Side-chain swaps in a minibinder against nucleoside diphosphate kinase

The target was nucleoside diphosphate kinase, an enzyme that transfers phosphate from nucleoside triphosphates to nucleoside diphosphates. The site combined a largely helical surface, where charged side chains mingle with small nonpolar patches, and a neighbouring region containing several aromatic residues.

Target sequence: MIMMERTLILIKPDGVERGLIGEILSRFERVGLKIIGMKMVWIDKEFSKKHYAAHVEKQFYKGLEAFIVSGPVVAMVLEGIEAVDLVRKLVGATEPKSSAPGTIRGDYAHHSYGYADKKGIAIRNLIHASGSKEDAKAEVALWFTAKELHSYTTVHEKHTL

Starting binder, 63 residues: QADLRKLEREFGIDSTDPEFLAFARRIRAKTLAEAVHAYAILRAARRRREGREDPDSRDDDDI

A model of the two together, with the target as the first chain:
């Protein structure tokens, strides 16, 4: 049995509040990635410190925390061939201003580090995607229980796998 | 607990390590399992940064 690679995606409060959930979901499904878990959650500050554990001591963390707890997020686990790298490619650069046309961030946002830093806010970049396979393993386990992840077969797998 | 020991092995985390324990207190984890998951995220980010020219770059951590 070949274990397909998994990665975590969060549609962040700006993506949810801007009504972009469907647009973003379609970007992943149209390339043949499989959604194996998905839920809307409104996290608190303690959970933010777990997800953003690498950033808690950084000056920008307070803005990042304030943003991620400001509204609900849609969390999902995507499964597919080299899903971590593929999803990061589809999402684009962390800074939307630097993201290429054709990426989610490049097509739907224009925020920049310079603007965000001047305003003292987190960058508005729509989406989180796990940074590496190691990040994905830990993040999936943080956000989803085993009961919330589902093993099923799509009908197009003879063409996409 | 058995589930916790499995989790420690899966992520390569020693829950008796002083650095881990200090981290768990700092984030006020509700359970030890939550602390292990969050610490695994921290360690993954550190390993990525060790090979970078700018370890404080926001681009590689996808914030």
């Amino acid at each position: 049995m070949i274990m397909m690679e998994r990665t975590l995606i969060l549609i962040k409060p700006d993506g949810v509040e801007r009504g972009l959930i469907g647009e973003i979901l379609s970007r992943f499904e149209r390339v043949g990635l499989k959604i194996i878990g998905m839920k809307m959650v409104w996290i608190d500050k303690e959970f933010s410190k777990k997800h953003y554990a690498a950033h808690v001591e950084k000056q920008f963390y307070k803005g990042l925390e304030a943003f991620i707890v400001s509204g609900p997020v849609v969390a999902m686990v995507l499964e597919g061939i080299e899903a971590v790298d593929l999803v990061r490619k589809l999402v684009g650069a962390t800074e939307p201003k630097s993201s290429a046309p054709g990426t989610i961030r490049g097509d739907y946002a224009h925020h920049s580090y310079g603007y965000a830093d001047k305003k003292g806010i987190a960058i508005r970049n729509l989406i989180h995607a796990s940074g590496s396979k190691e990040d994905a393993k830990a993040e999936v386990a943080l956000w989803f229980t085993a009961k919330e992840l589902h093993s099923y077969t799509t009908v197009h797998e003879k063409h996409t796998l | 607990q058995a589930d916790l020991r499995k989790l420690e092995r899966e992520f390569g985390i020693d829950s008796t390590d002083p650095e881990f324990l200090a981290f768990a207190r700092r984030i006020r984890a509700k359970t030890l399992a939550e602390a292990v998951h969050a610490y695994a995220i921290l360690r993954a980010a550190r390993r990525r940064r060790e090979g970078r020219e700018d370890p404080d770059s926001r681009d590689d951590d996808d914030i």

The binder laid its third helix against target residues 50–54 and 131–142, with its first helix alongside, while its acidic tail reached toward target Phe60 and Tyr113. All structures and outcomes here were computed from a model's assessment of the interface, and none was measured. A script chose the swaps, always in the binder, and each candidate was built from and compared with the incumbent, the best design up to that point.

1. The first candidate combined Leu42Phe and Arg47Ser in the third helix. Leu42 had rested on target Ala53 and Ala54, and Arg47 had formed a salt bridge with target Glu134. Predicted binding was reduced, and the starting design stayed. The model could not place this candidate reliably, so its contacts were unknown. Crowding by the ring or loss of the charge pair could have been responsible.

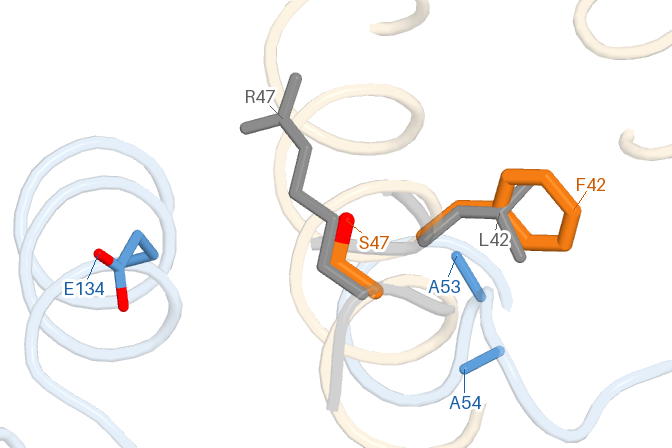
Leu42Phe and Arg47Ser near target Ala53, Ala54 and Glu134, with old side chains in gray, new ones in orange and target residues in blue. In every panel, a dashed line is a polar contact in that particular model; the description keeps to bonds found in a majority of the models.

2. Leu42Gln, made alone, put a polar amide where leucine had covered target Ala53 and Ala54. It scored below the incumbent and was dropped. Again no dependable pose emerged. In this version of the binder, leucine's nonpolar contact may have helped to seat the helix.

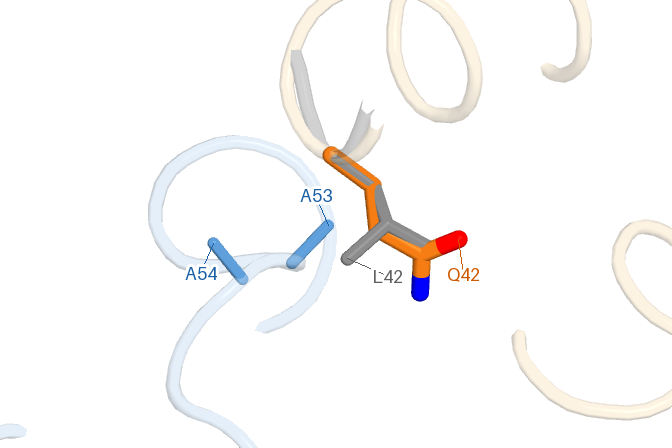
Leu42Gln beside target Ala53 and Ala54.

3. His37Val changed a third-helix residue that had lain against target Ala141 and Leu142 and hydrogen-bonded to the backbone of Ala141. The modelled interaction got much stronger, and this candidate became the incumbent. Valine kept the packing on both residues without the hydrogen bond. A compact hydrocarbon probably suited this nonpolar patch better than a polar ring, which is costly to strip of water.

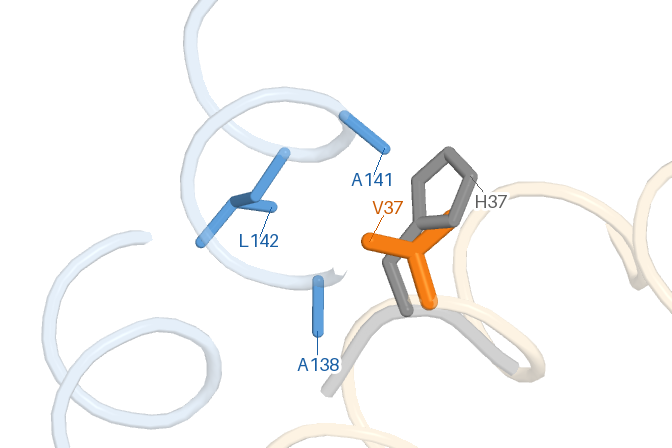
His37Val with target Ala138, Ala141 and Leu142.

4. Ala38Val came together with Asp60Arg. Binder Ala38, in the third helix, had touched target Lys50, while Asp60 in the tail had only grazed target Arg88. Predicted binding was essentially unchanged, so neither swap was kept. Val38 stayed on Lys50, and Arg60 reached target Phe60 and Tyr113 and paired with Asp117. Meanwhile the first helix lost some contact with target Lys137 and Ala141, so gains and losses may have cancelled.

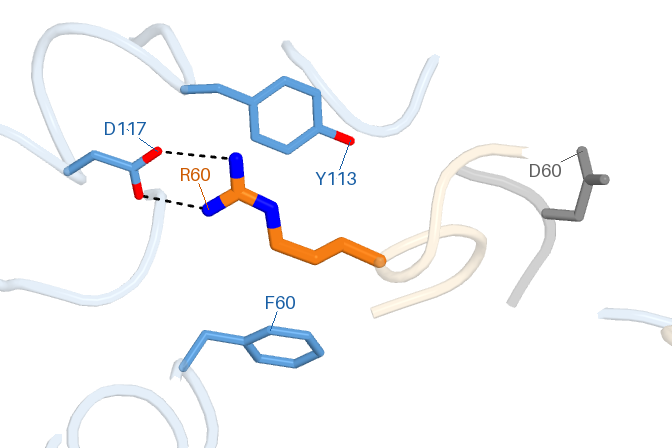
Asp60Arg with target Phe60, Tyr113 and Asp117, the old binder superimposed on the new pose.

5. The next candidate paired Arg49Met with Asp60Arg. Arg49, on the third helix, had sat near the like charge of target Lys58, and Asp60 had been at the fringe of target Arg88. The result was level with the incumbent, which stayed. Met49 only brushed target His55 and Lys58. Arg60 again paired with target Asp117, but binder Arg58 lost its own bridge to that residue, suggesting that one arginine had merely displaced the other.

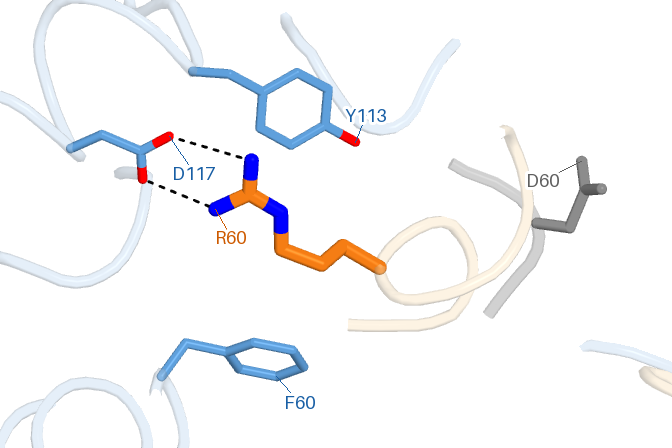
Asp60Arg near target Phe60, Tyr113 and Asp117, with the old binder overlaid on the new pose.

6. Arg47His and Asp61Gln altered charged residues in the helix and tail. Arg47 had bridged to target Glu134, and Asp61 had lain on target His55 and paired with Lys58. The modelled interaction was about as strong as before, and the swaps were set aside. His47 packed against Glu134 and hydrogen-bonded to it, while Gln61 kept just a glancing contact with target Thr94. Neither salt bridge appeared essential, perhaps because water competes well for exposed charges.

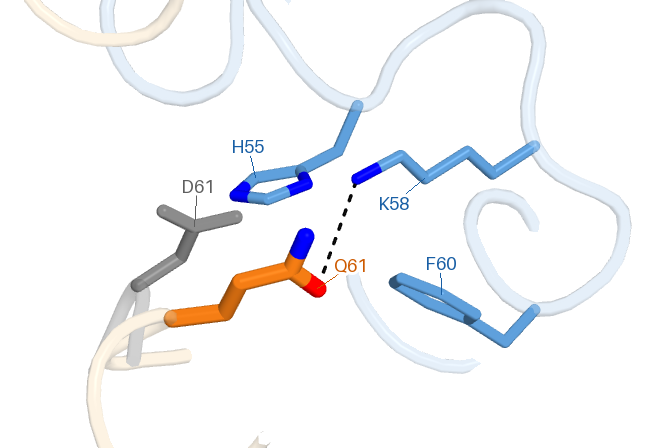
Asp61Gln with target His55, Lys58 and Phe60.

7. Ile41Phe enlarged a residue in the middle of the third helix that had nestled among target His51, Ala138, Glu139 and Leu142. This candidate was far inferior by the score and was discarded. It had no trustworthy pose, but a rigid ring plausibly needed more room than the recess offered.

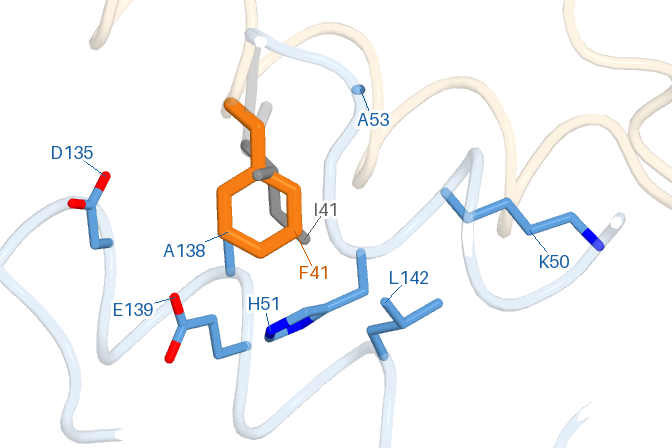
Ile41Phe among target Lys50, His51, Ala53, Asp135, Ala138, Glu139 and Leu142.

8. Ile41Ala cut the same side chain, with its contacts to target His51, Ala138, Glu139 and Leu142, down to a methyl group. Predicted binding fell sharply, and Ile41 stayed. The model again found no convincing placement. Alanine probably left the recess underfilled, which together with the phenylalanine result suggested a narrow range of acceptable sizes.

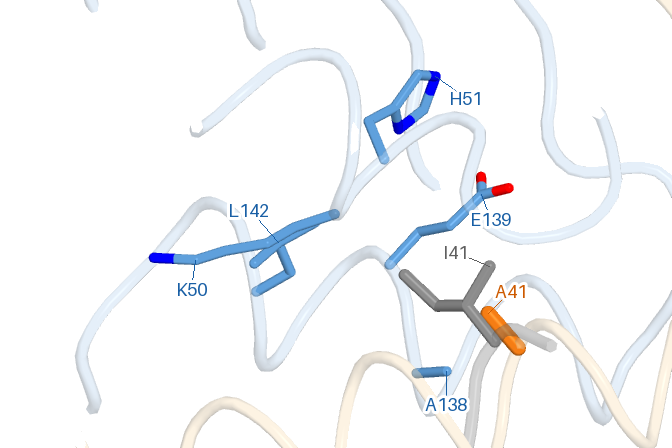
Ile41Ala with target Lys50, His51, Ala138, Glu139 and Leu142.

9. Ala38Asn was combined with Arg58Thr. Ala38 had met target Lys50, while Arg58 in the tail had lain against target Phe60 and Tyr113 and bridged to Asp117. The candidate scored far below the incumbent and was rejected. Asn38 still touched Lys50, but Thr58 made no lasting contact, and binder Glu10 lost its hold on target Lys137. Arginine's flat, charged tip suits a spot with both rings and an acid, so its removal was a likely cause, although asparagine's share could not be separated.

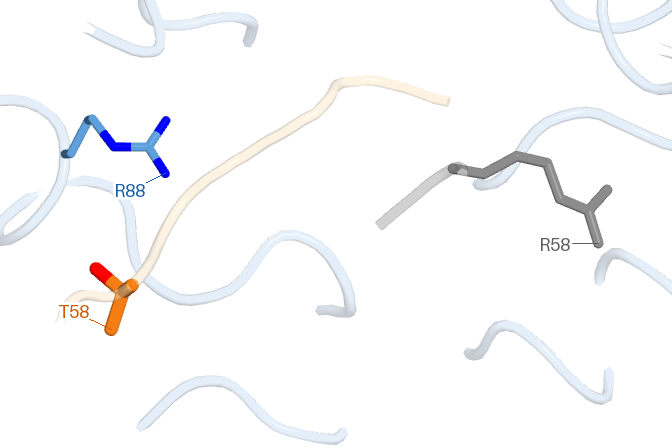
Arg58Thr with target Arg88, the old binder superimposed on the new pose.

10. Ala40Leu and Ile41Phe added bulk at adjacent helix positions. Ala40 had scarcely reached target Ala138, whereas Ile41 had filled the recess beside target His51 and Leu142. The modelled interaction got much weaker, leaving the incumbent in place. No reliable pose was obtained. Since Phe41 alone had also caused a large drop, this showed only that Leu40 did not rescue it.

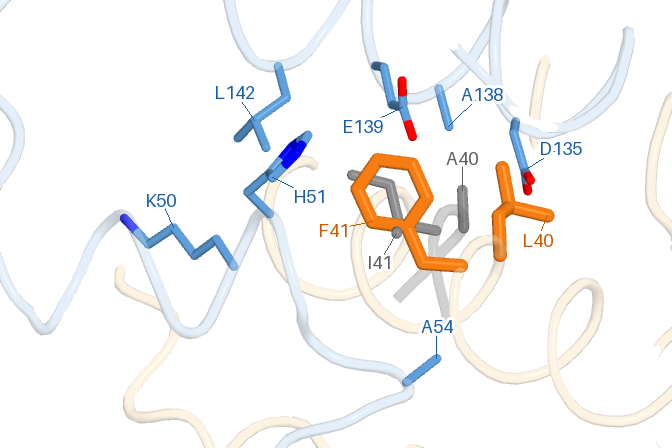
Ile41Phe and Ala40Leu with target residues including His51, Ala138, Glu139 and Leu142.

11. Phe11Ala in the first helix accompanied Glu34Leu in the third. Phe11 had covered target Lys137, Ala138 and Ala141, and Glu34 had packed and formed a salt bridge with target Lys50. Predicted binding was greatly reduced, and both swaps were abandoned. The binder's position was left uncertain. It had given up a broad nonpolar contact and a charge pair at once, and either could have mattered.

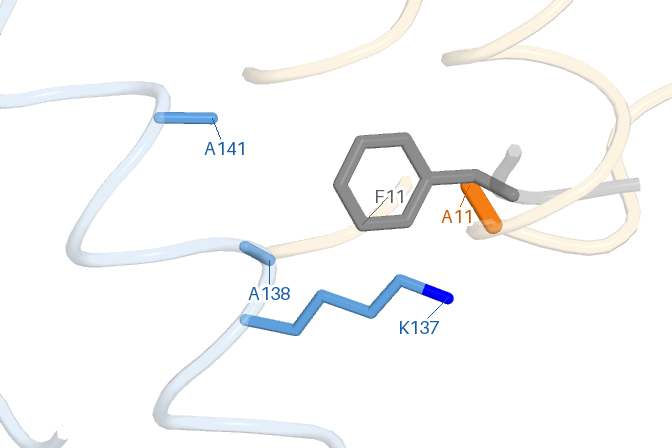
Phe11Ala with target Lys137, Ala138 and Ala141, the variant overlaid on the earlier design's pose.

12. Ile41Arg and Leu42Glu put charges where isoleucine had occupied the recess by target Ala138 and Leu142 and leucine had rested on target Ala53 and Ala54. By the score, the candidate was far inferior, and it went no further. The model gave no credible pose. Burying charged groups against these mostly nonpolar partners was probably costly.

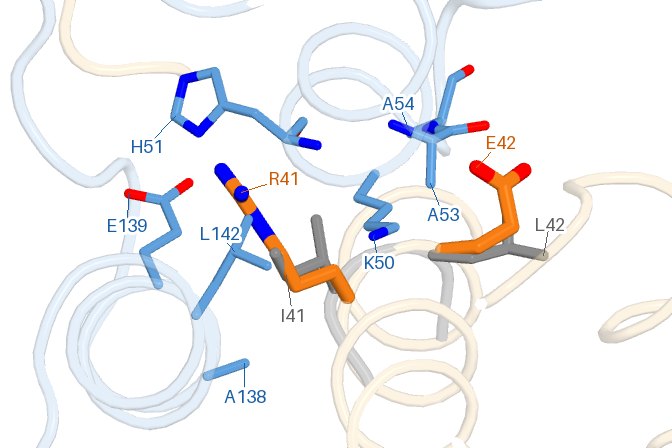
Ile41Arg and Leu42Glu with target residues including His51, Ala53, Ala54 and Leu142, the variant overlaid on the earlier design's pose.

13. Ile41Val and Leu42Gln changed the same pair, which had touched target His51, Ala138, Glu139 and Leu142 from position 41 and Ala53 and Ala54 from position 42. Predicted binding was improved, and both swaps joined Val37 in the new incumbent. Val41 and Gln42 retained those partners, while binder Arg43 gained a bridge to target Glu134 and the backbone of Ala45 hydrogen-bonded to target Asp135. The slightly smaller valine may have let the helix settle differently. Gln42 had scored poorly in the starting design, so its effect may have depended on its neighbours, and neither swap could be credited alone.

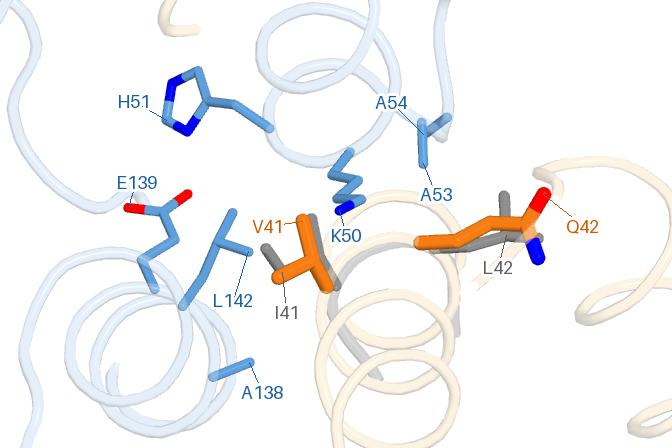
Ile41Val and Leu42Gln with target residues including His51, Ala53, Ala54, Ala138 and Leu142.

14. Val41Gln and Gln42Met moved the amide to the recess by target Ala138 and Leu142 and put a nonpolar chain where glutamine had met target Ala53 and Ala54. The candidate scored far below the incumbent, which was retained. Its pose was too uncertain to read. A longer, polar residue at 41 was the likelier culprit, given that position's sensitivity, but methionine was not tested separately.

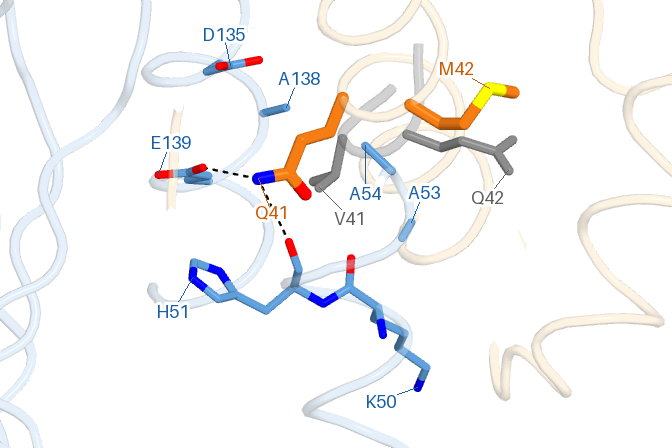
Val41Gln and Gln42Met with target residues including His51, Ala53, Ala54 and Ala138.

15. Ala38Val and Arg49Met were now tried together. Ala38 had been touching target Lys50, and Arg49 had remained close to the positive charge of target Lys58. This candidate was superior by the score and took over as incumbent with both swaps. Val38 packed on Lys50, Met49 settled on target His55, and binder Gln42 gained a hydrogen bond to the backbone of target Ala53. Added nonpolar contact and relief of repulsion were plausible reasons. Each swap had brought no gain when paired with Asp60Arg in an earlier incumbent, so the benefit seemed to depend on context.

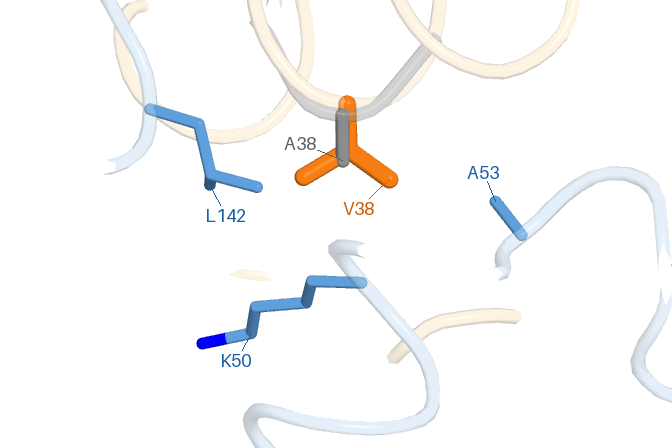
Ala38Val with target Lys50, Ala53 and Leu142.

16. Arg28Lys, in a binder loop, came with Glu34Phe. Arg28 had skimmed target Glu46, and Glu34 had held its salt bridge with target Lys50. The modelled interaction got weaker, so neither was adopted. Lys28 had no persistent partner, while Phe34 packed on target Lys50 and Leu142. That packing may not have repaid the lost charge pair, a reading consistent with the earlier Glu34Leu candidate, though neither isolated position 34.

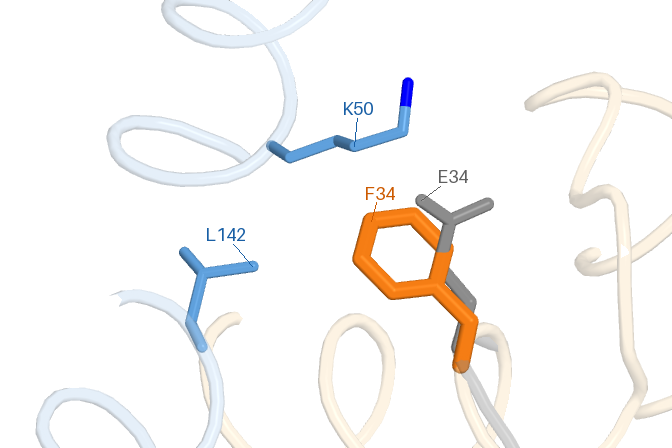
Glu34Phe beside target Lys50 and Leu142.

17. Phe11Trp was paired with Asp56Ala in the tail. Phe11 had spanned target Lys137, Ala138 and Ala141, while Asp56 had made only marginal contact with target Lys58 and Phe60. Predicted binding was reduced, and the incumbent stood. Trp11 kept Lys137 and Ala138 but missed Ala141, Ala56 had no stable contact, and binder Arg58 slipped off target Phe60. Either a poorer fit of the larger ring or a shifted tail could have explained the drop.

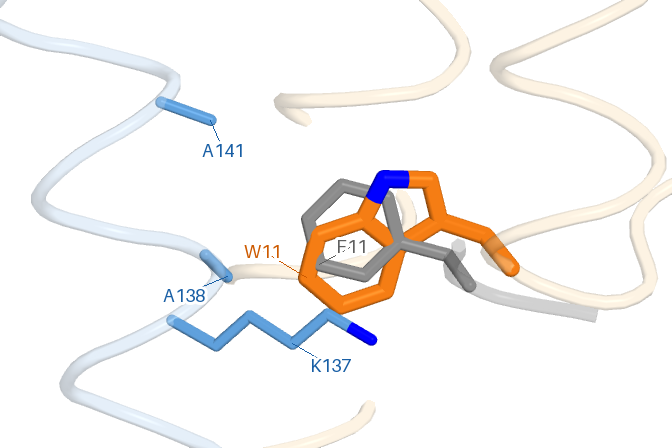
Phe11Trp with target Lys137, Ala138 and Ala141.

18. Val41Arg, made alone, replaced the valine that sat on target Ala138 and Leu142. It scored far below the incumbent and was not kept. Yet Arg41 formed salt bridges with target Asp135 and Glu139 and a hydrogen bond to the backbone of His51, while losing touch with Leu142. These attractive contacts probably could not pay for forcing a long, charged side chain into a small recess.

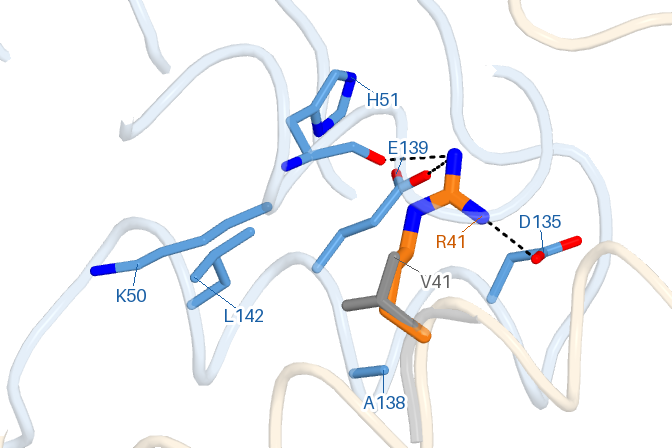
Val41Arg among target Lys50, His51, Asp135, Ala138, Glu139 and Leu142.

19. Asp60Arg was tested by itself, at a tail residue whose backbone had by now been hydrogen-bonding to target Thr94. Predicted binding stayed about the same, as did the incumbent. Arg60 took up target Phe60, Tyr113 and Asp117, while binder Arg58 lost contacts with those same residues. The spot apparently rewarded one arginine, with nothing extra for a second.

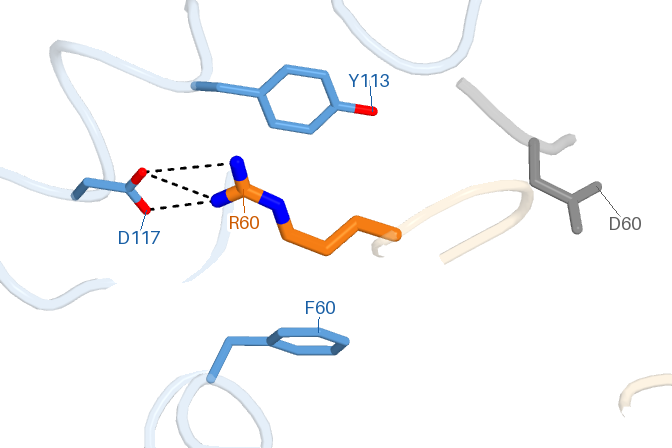
Asp60Arg with target Phe60, Tyr113 and Asp117, the old binder laid over the new pose.

The best design overall was candidate 15, carrying His37Val, Ala38Val, Ile41Val, Leu42Gln and Arg49Met, all in the third helix. It scored far above the starting design, and its interface was predicted with confidence.

Final binder: QADLRKLEREFGIDSTDPEFLAFARRIRAKTLAEAVVVYAVQRAARRRMEGREDPDSRDDDDI

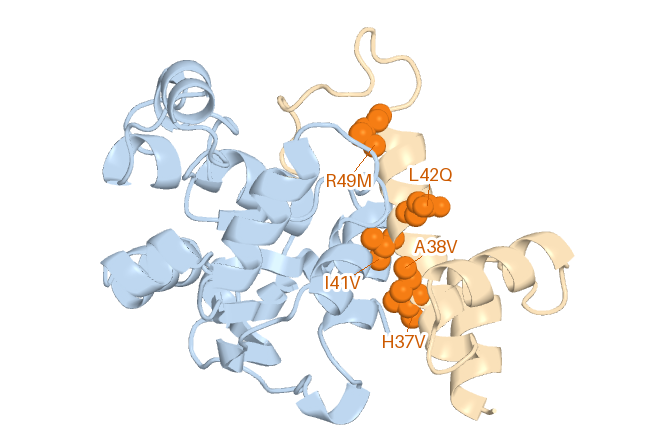
The whole final complex, with the target in pale blue, the binder in pale orange and side chains that differ from the start as orange spheres.

Against this target, the predictions favored compact nonpolar side chains along the binder's third helix. The clearest gain came from valine at 37, facing target Ala141 and Leu142. Position 41, beside target Ala138 and Leu142, was the most demanding: valine or isoleucine fitted, whereas every candidate with alanine, phenylalanine, glutamine or arginine there scored far lower. Val38 on target Lys50, Gln42 on target Ala53 and Ala54, and Met49 on target His55 were favored in combination, without separate evidence for each.

Around that core, the predictions supported keeping binder Phe11 on target Lys137, Ala138 and Ala141, an acid at 34 opposite target Lys50, and one tail arginine against target Phe60, Tyr113 and Asp117, although the evidence came mostly from paired swaps. Positions 47 and 61 appeared more forgiving. The changes to avoid were overfilling, emptying or charging the recess at 41, even when the modelled structure offered new salt bridges in return.